# Minibinder variants against ribosomal large subunit pseudouridine synthase B

Target, ribosomal large subunit pseudouridine synthase B (possibly a single domain): MQALKYTSREVNRNFRIKVSGLGIHELKGFTGFVGLVGSELANNLLDRAFRSRADKVECKLRRGLKITFYYK

Starting binder: PSETERTIRRVLASDMSDEEAAEAIAAKAMRDGDLEVNMPGSKAEKEEFGRDMILALVRILRANGFPPPGANQ

A model of the two together, with the target as the first chain:
């Protein structure tokens, strides 16, 4: 069973992921993110981001490709 | 253009599974020193998070049709 761990209104409203550098792609809403990447991956990423206590997490690849993970 | 970007485009266009594609991209990025994870944590924790973020990237980009069909048109 793959339950949505982070389905509160506040988490879903605050969640977005932005990809830049291969065009601009933005996904708003945790539920939509779960639909694209699967609940196991989505929950693991969000759990680790919350445990880090950072306000946001960025992954950068050289030459400007950037994935920014907003969750608060 | 970086070899990581070329690898991303080639790998996303291939028949690799999302998991295989993500591992290929992550391995290339780490070997070339191209992956930076701006998150508190150990090097190992940041690399594990980075690998999983690259898998999410692959799934998002492929769901959006990247690379676009007929990119040379």
């Amino acid at each position: 069973m793959q339950a949505l761990k982070y389905t509160s209104r506040e988490v879903n409203r605050n969640f977005r992921i932005k990809v830049s550098g291969l065009g601009i792609h933005e996904l708003k809403g945790f539920t939509g993110f779960v639909g694209l990447v699967g609940s196991e991956l989505a929950n693991n990423l969000l759990d680790r981001a919350f445990r880090s206590r950072a306000d946001k997490v960025e992954c950068k690849l050289r030459r400007g490709l950037k994935i920014t993970f907003y969750y608060k | 253009p970086s070899e990581t970007e070329r690898t991303i485009r080639r790998v996303l266009a291939s028949d690799m599974s999302d998991e295989e594609a993500a591992e290929a991209i992550a391995a290339k990025a780490m070997r070339d020193g191209d992956l930076e994870v701006n998150m508190p944590g150990s090097k190992a924790e940041k690399e594990e998070f980075g690998r999983d973020m690259i898998l999410a990237l692959v799934r998002i980009l492929r769901a959006n049709g990247f690379p676009p069909p007929g990119a040379n048109q």

All structures and outcomes here are computed predictions, and none has been confirmed by experiment.

## 1. p.Phe66Tyr

With p.Phe66Tyr, the variant ranks about level with the parent sequence, which is kept. Both rings at this binder loop position rest against the target's Leu22, so the added hydroxyl appears to contribute little. Binder Leu61 loses contact with target His25 at no evident cost.

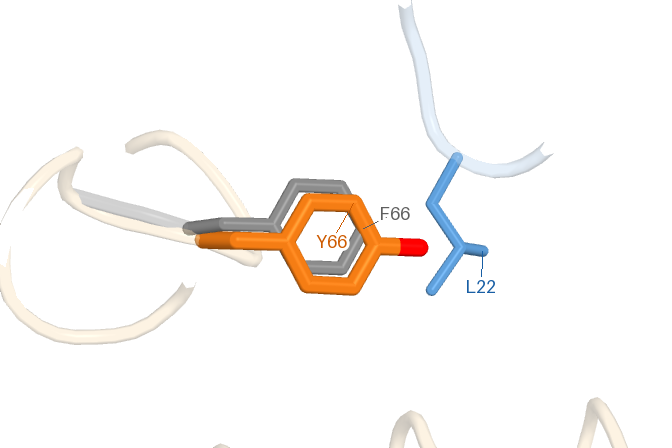
The p.Phe66Tyr edit near target Leu22, with the old side chain in gray, the new one in orange and target residues in blue. Only one of the repeated predictions is pictured each time, with dashes for its possible hydrogen bonds; a bond that most other predictions lack is treated as absent in the text.

## 2. p.Thr4Ala + p.Ala44Glu + p.Gly70Ser

Predicted binding is essentially unchanged by p.Thr4Ala + p.Ala44Glu + p.Gly70Ser, and the edits are dropped. In the binder's first helix, Ala4 touches target Arg62 where the threonine touched target Leu61. Binder positions 44 and 70 have no consistent contact with the target before or after, which may be why they accept polar replacements.

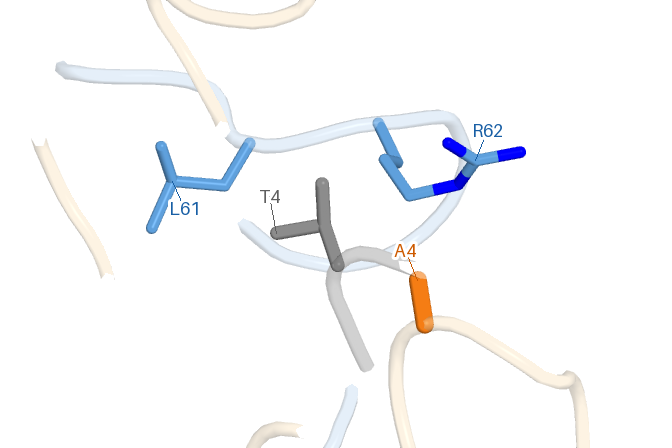
The p.Thr4Ala edit with target Leu61 and Arg62.

## 3. p.Thr4Leu + p.Ala24Val + p.Asp34Leu

The variant p.Thr4Leu + p.Ala24Val + p.Asp34Leu ranks better and becomes the parent sequence. Binder Leu4 meets target Leu61 with a larger, greasier side chain than threonine. In a binder loop, Leu34 keeps the aspartate's backbone hydrogen bond and packing with target Arg62, so that contact needs no negative charge. Binder Val24 makes no lasting target contact, while binder Ile60 gains one with target Leu36. Extra nonpolar burial is a plausible cause, but no single edit can be credited.

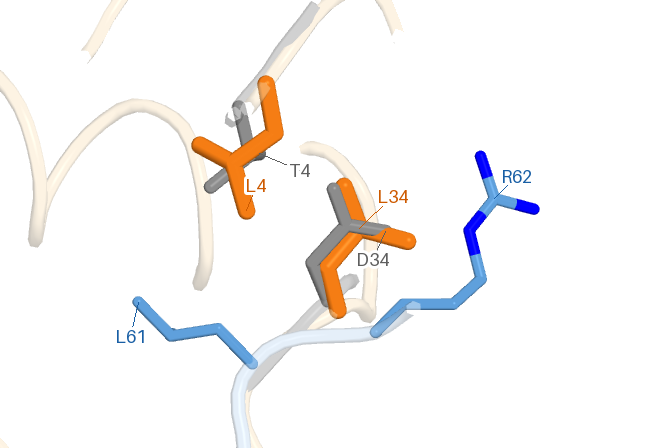
The p.Thr4Leu and p.Asp34Leu edits beside target Leu61 and Arg62.

## 4. p.Ile8Met

The edit p.Ile8Met makes no real difference to the ranking and is not kept. From the binder's first helix, isoleucine only grazes target Leu22 and Leu65, whereas the longer methionine settles against target Leu61 and Leu65. That gain may be offset by binder Glu5 leaving target Leu22 and binder Met39 leaving target Ser52.

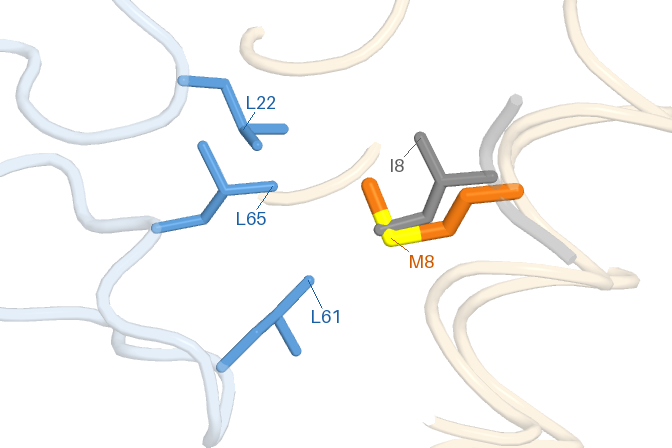
The p.Ile8Met edit among target Leu22, Leu61 and Leu65.

## 5. p.Arg9Asn + p.Asn38Lys + p.Met53Lys

Predicted binding is far weaker with p.Arg9Asn + p.Asn38Lys + p.Met53Lys, so the parent sequence stands. The variant cannot be placed reliably on the target, leaving only the old contacts as clues. Binder Arg9 just brushes target Leu22, and Asn38, on the binder's strand, hydrogen-bonds to target Glu58. Met53, in the binder's third helix, sits among target Leu45, Cys59, Ile67 and Phe69. Burying a lysine's charge there would probably be costly, though that edit is not tested alone.

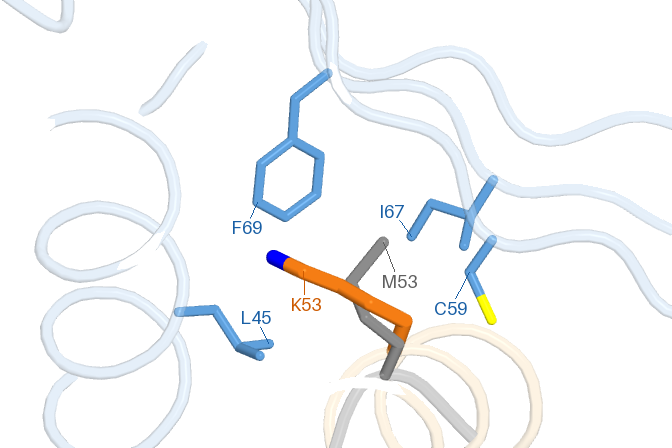
The p.Met53Lys edit, laid onto the parent sequence's pose, with target Leu45, Cys59, Ile67 and Phe69.

## 6. p.Asp52Gly

The p.Asp52Gly variant ranks much like the parent sequence and is set aside. Asp52, in the binder's third helix, forms a salt bridge with target Arg48 and leans on target Leu41 and Leu45. Glycine gives up the bridge and hardly reaches either leucine. Either the bridge is dispensable here or other shifts compensate, such as new contacts from binder Ser2 to target Arg62 and binder Met53 to target Ile17.

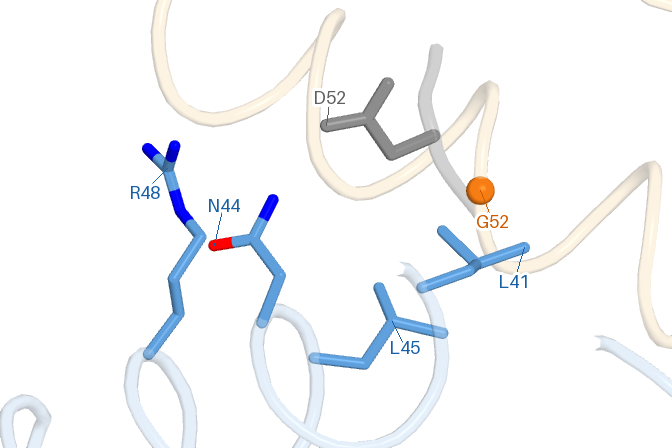
The p.Asp52Gly edit facing target Leu41, Asn44, Leu45 and Arg48.

## 7. p.Leu57Met

Predicted binding is stronger with p.Leu57Met, which is carried forward into the parent sequence. The leucine in the binder's third helix packs against target Val19. Methionine keeps that contact and also reaches target Leu61 and Ile67. Its long, flexible, unbranched side chain probably fits this nonpolar face of the target's strands more fully.

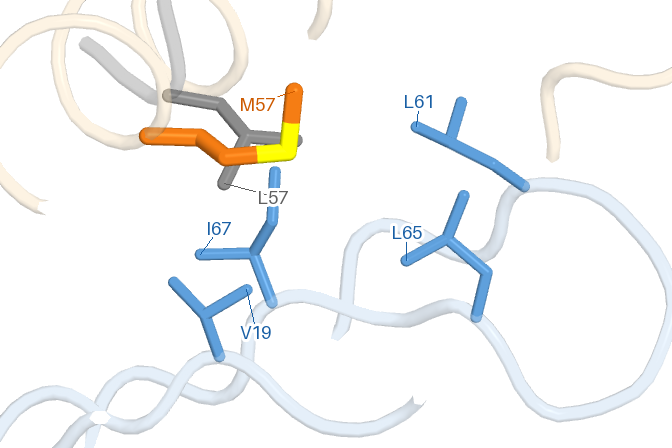
The p.Leu57Met edit with target Val19, Leu61, Leu65 and Ile67.

## 8. p.Ile54Tyr

The variant p.Ile54Tyr ranks far worse and is discarded. Both side chains touch target Leu61 from the binder's third helix, but with tyrosine present, binder Met57 loses its own contact with that leucine. The bulky ring may crowd the local packing. A new hydrogen bond from binder Arg59 to the backbone of target Leu36 does not rescue the variant.

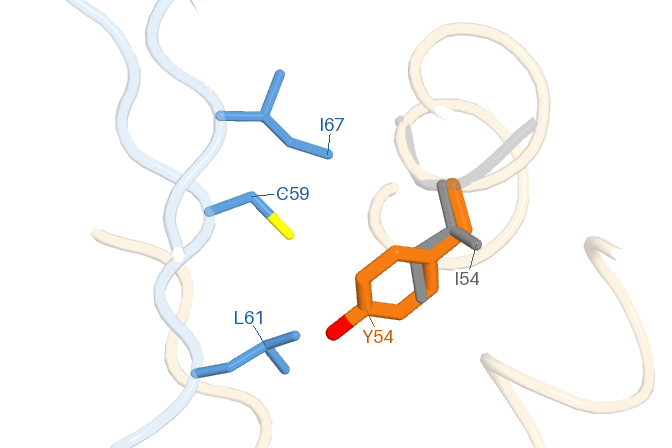
The p.Ile54Tyr edit near target Cys59, Leu61 and Ile67.

## 9. p.Thr7Phe

With p.Thr7Phe the design ranks better, and the edit joins the parent sequence. Neither residue at this position in the binder's first helix touches the target consistently. Binder Ser2 gains a hydrogen bond to the backbone of target Arg63, while binder Ile8 loses target Leu22 and binder Asp52 loses target Leu41 and Leu45. These contacts do not explain the gain; an effect on the binder's own packing is one possibility.

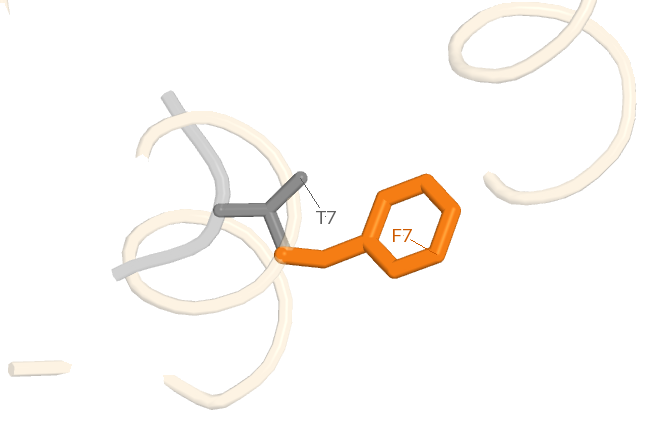
The p.Thr7Phe edit, with no target residue close enough to be drawn.

## 10. p.Phe66Leu

The edit p.Phe66Leu weakens predicted binding and is not adopted. Binder Phe66 lies against target Leu22, a contact the smaller leucine cannot sustain. Since tyrosine keeps both the contact and the ranking in variant 1, this loop position seems to need the reach of an aromatic ring.

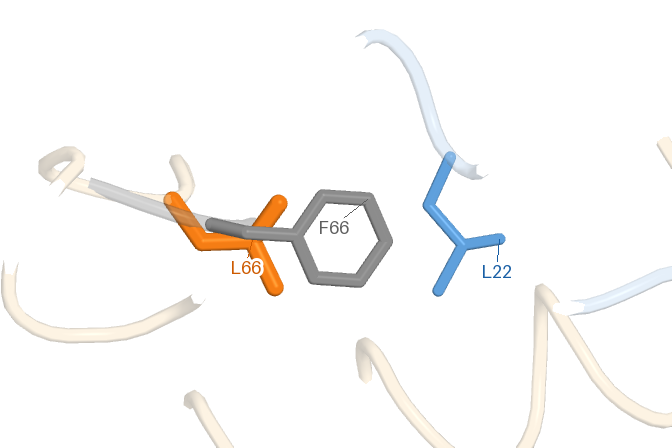
The p.Phe66Leu edit next to target Leu22.

## 11. p.Glu5Val + p.Glu36Pro + p.Leu61Arg

Together, p.Glu5Val + p.Glu36Pro + p.Leu61Arg rank far worse than the parent sequence, which stays. No dependable arrangement of the complex emerges. In the parent sequence, binder Glu5 touches target Leu22, binder Glu36 pairs backbone to backbone with target Lys60, and binder Leu61 rests on target Leu22 and Leu65. Proline lacks the amide hydrogen used in strand pairing, and arginine brings charge to a greasy patch. Either could be damaging, but the effects cannot be separated.

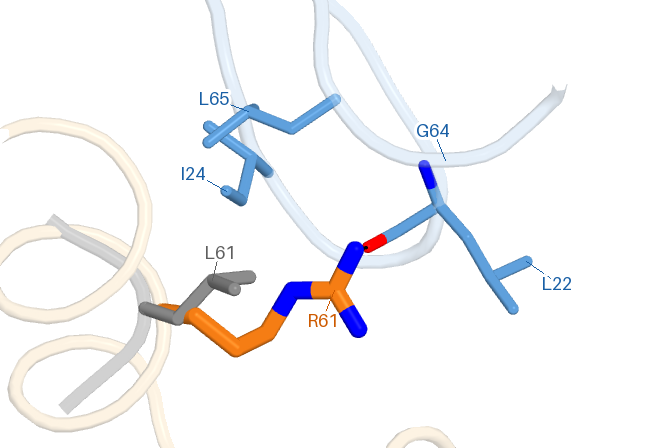
The binder's p.Leu61Arg edit with target Leu22, Ile24, Gly64 and Leu65.

## 12. p.Leu61Tyr

On its own, p.Leu61Tyr makes predicted binding much weaker, and it is rejected. The tyrosine, in the binder's third helix, retains target Leu22 and Leu65, adds target Val19 and Ile24, and hydrogen-bonds to the backbone of target Ser20 and Gly21. However, binder Ala56, Met57 and Asn64 lose target Val37, Cys59 and Ile24, respectively. The ring may gain its contacts by unseating the rest of the helix.

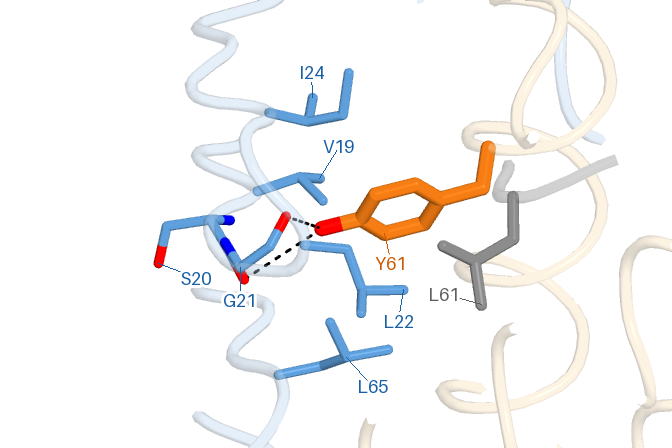
The binder's p.Leu61Tyr edit among target Val19, Ser20, Gly21, Leu22, Ile24 and Leu65.

## 13. p.Ile25Phe

The ranking is far worse for p.Ile25Phe, so the isoleucine remains. From the binder's second helix it only skims target Leu61, while phenylalanine presses against target Leu61 and Leu65. Meanwhile binder Leu4 loses target Leu61, and binder Ser2 loses its hydrogen bond and packing with target Arg63. This suggests that the larger ring displaces the start of the binder chain.

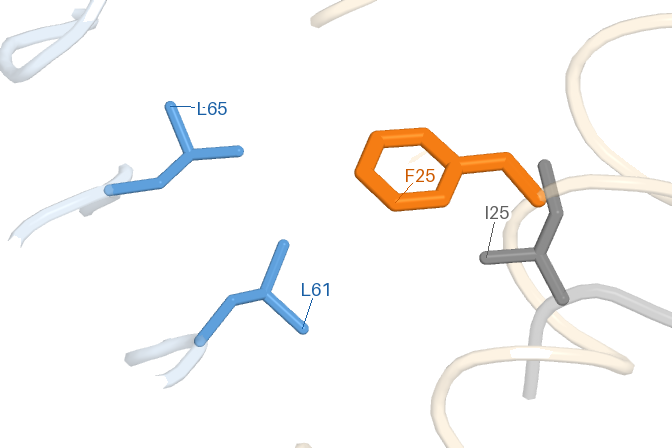
The p.Ile25Phe edit beside target Leu61 and Leu65.

## 14. p.Glu36Asp + p.Met57Ile + p.Leu61Phe

Predicted binding is much weaker for p.Glu36Asp + p.Met57Ile + p.Leu61Phe, and none of the edits is kept. Binder Asp36 preserves the backbone bond to target Lys60 but no longer packs against it. Binder Ile57 holds only target Ile67, giving up methionine's contacts with target Cys59, Leu61 and Leu65. Binder Phe61 keeps target Leu22 but trades Leu65 for Val19 and His25. Poorer nonpolar fit would agree with variants 7 and 12, although each edit's share is unknown.

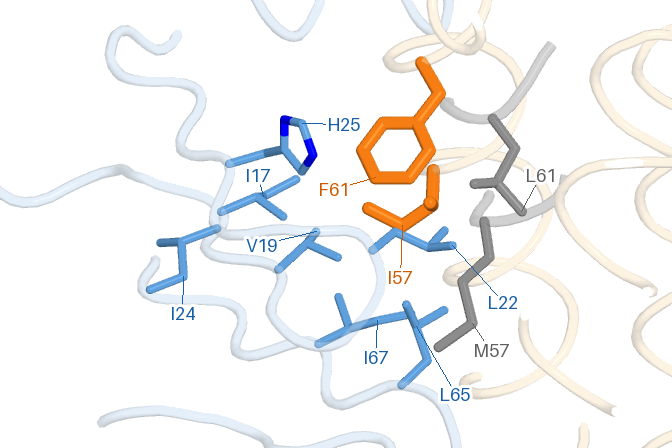
The binder's p.Met57Ile and p.Leu61Phe edits with target Val19, Leu22, His25, Leu65 and Ile67.

## 15. p.Phe49Met + p.Asp52Thr + p.Arg59Pro

The combination p.Phe49Met + p.Asp52Thr + p.Arg59Pro ranks far worse and is dropped. Binder Met49 keeps the ring's partners, target Leu45, Arg48 and Val57, and adds Ala49. Binder Thr52 replaces the salt bridge to target Arg48 with a hydrogen bond and touches target Asn44 and Leu45. Binder Pro59 still touches target Val37 but loses arginine's hydrogen bond to that backbone and its contact with target Leu41. Proline could also distort the third helix, making it a likely but unproven culprit.

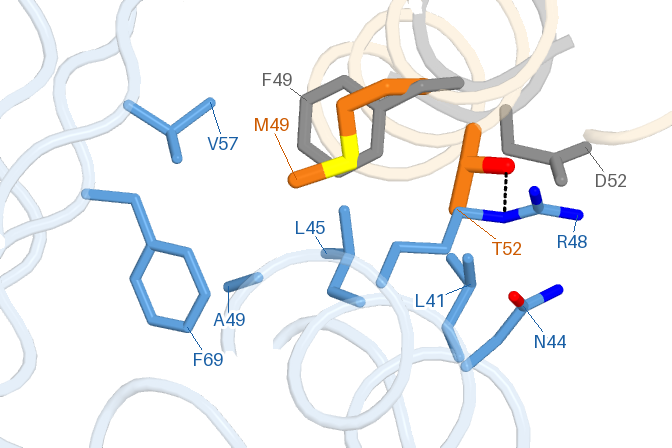
The p.Phe49Met and p.Asp52Thr edits near target Asn44, Leu45, Arg48, Ala49 and Val57.

## 16. p.Asp52Ser

The p.Asp52Ser variant ranks worse, leaving the parent sequence in place. Serine touches target Leu45 and gives up the salt bridge to target Arg48, which binder Glu48 takes over. Glycine also lacks that bridge without penalty in variant 6, so its loss is a poor explanation. Binder Ser2 loses its hydrogen bond to target Arg63 and binder Pro40 leaves target Ser52, but the cause remains unclear.

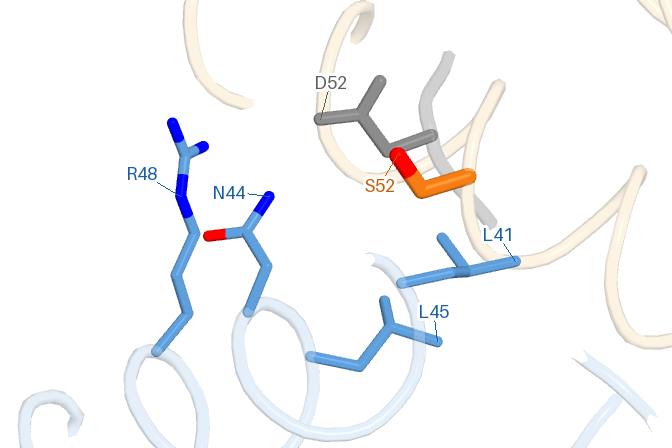
The p.Asp52Ser edit with target Leu41, Asn44, Leu45 and Arg48.

## 17. p.Pro40Lys

With p.Pro40Lys, predicted binding is far weaker, and the proline is retained. In the loop after the binder's strand, Pro40 nestles against target Ser52 and Ala54, whereas lysine finds no stable partner. Binder Leu34 also loses its backbone bond to target Arg62, and binder Ser2 loses target Arg63. The compact, rigid proline probably supplies both local fit and a loop shape that positions the strand.

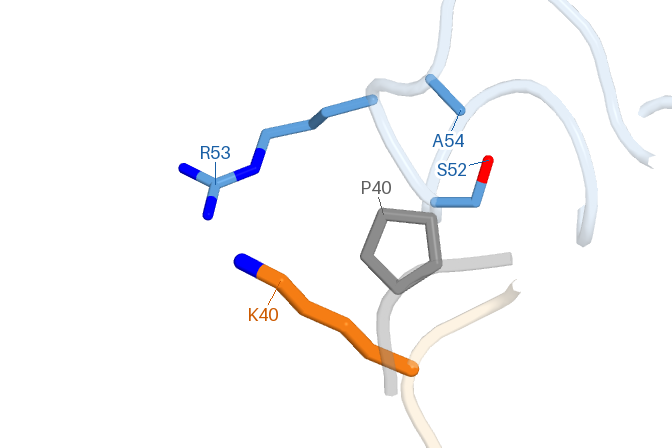
The p.Pro40Lys edit by target Ser52, Arg53 and Ala54.

## 18. p.Asp52Tyr

The variant p.Asp52Tyr ranks on a par with the parent sequence and is not carried forward. Tyrosine exchanges the salt bridge for packing across target Leu41, Asn44, Leu45 and Arg48. Elsewhere, binder Ser2 moves from target Arg63 to Arg62, binder Glu5 gains a salt bridge to that arginine, and binder Leu34 loses its backbone bond to it. The gains and losses appear to cancel.

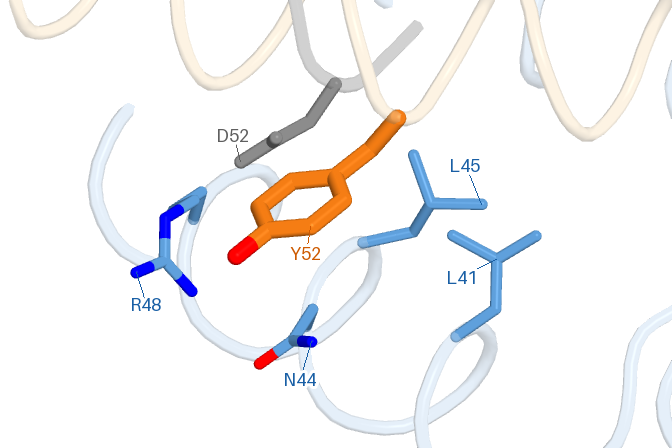
The p.Asp52Tyr edit facing target Leu41, Asn44, Leu45 and Arg48.

## The best design and what the target favors

The best design is variant 9, carrying p.Thr4Leu + p.Thr7Phe + p.Ala24Val + p.Asp34Leu + p.Leu57Met. It ranks far better than the starting binder, and its interface is predicted with confidence.

Final binder: PSELERFIRRVLASDMSDEEAAEVIAAKAMRDGLLEVNMPGSKAEKEEFGRDMILAMVRILRANGFPPPGANQ

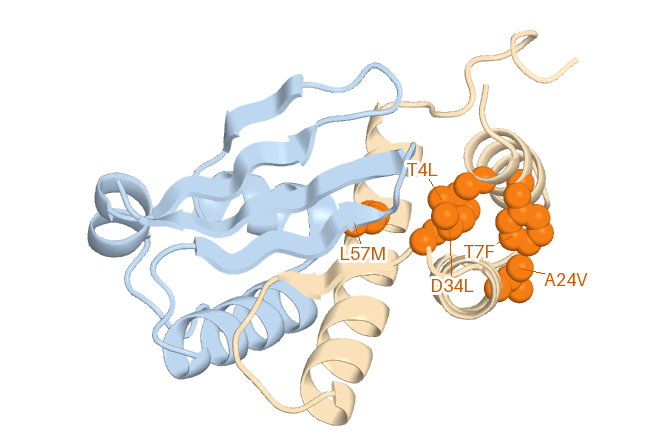
The final complex, with the target in pale blue, the binder in pale orange and side chains that differ from the start as orange spheres.

The predictions favor a binder that pairs with a target strand and covers the neighboring nonpolar surface with a helix. Binder Leu34, Glu36 and Asn38 make backbone hydrogen bonds to target Arg62, Lys60 and Glu58, and binder Pro40 fits against target Ser52 and Ala54.

On the binder's third helix, flexible methionines suit positions 53 and 57, which together cover target Leu45, Cys59, Leu61, Leu65, Ile67 and Phe69. Binder Phe49 and Arg59 add contacts along the target's helices, though neither they nor Met53 are tested alone. Medium-sized aliphatic side chains are favored at binder positions 25, 54 and 61, and an aromatic ring at 66, over target Leu22. Binder position 52 accepts aspartate, glycine or tyrosine, but fares worse with serine. Binder Phe7 improves the ranking without any steady target contact.

The predictions argue against aromatic rings at binder positions 25, 54 and 61, even when they add contacts, and against lysine in place of Pro40. On the weaker evidence of combined edits, they also disfavor charges at binder positions 53 and 61 and prolines within the paired strand or the third helix.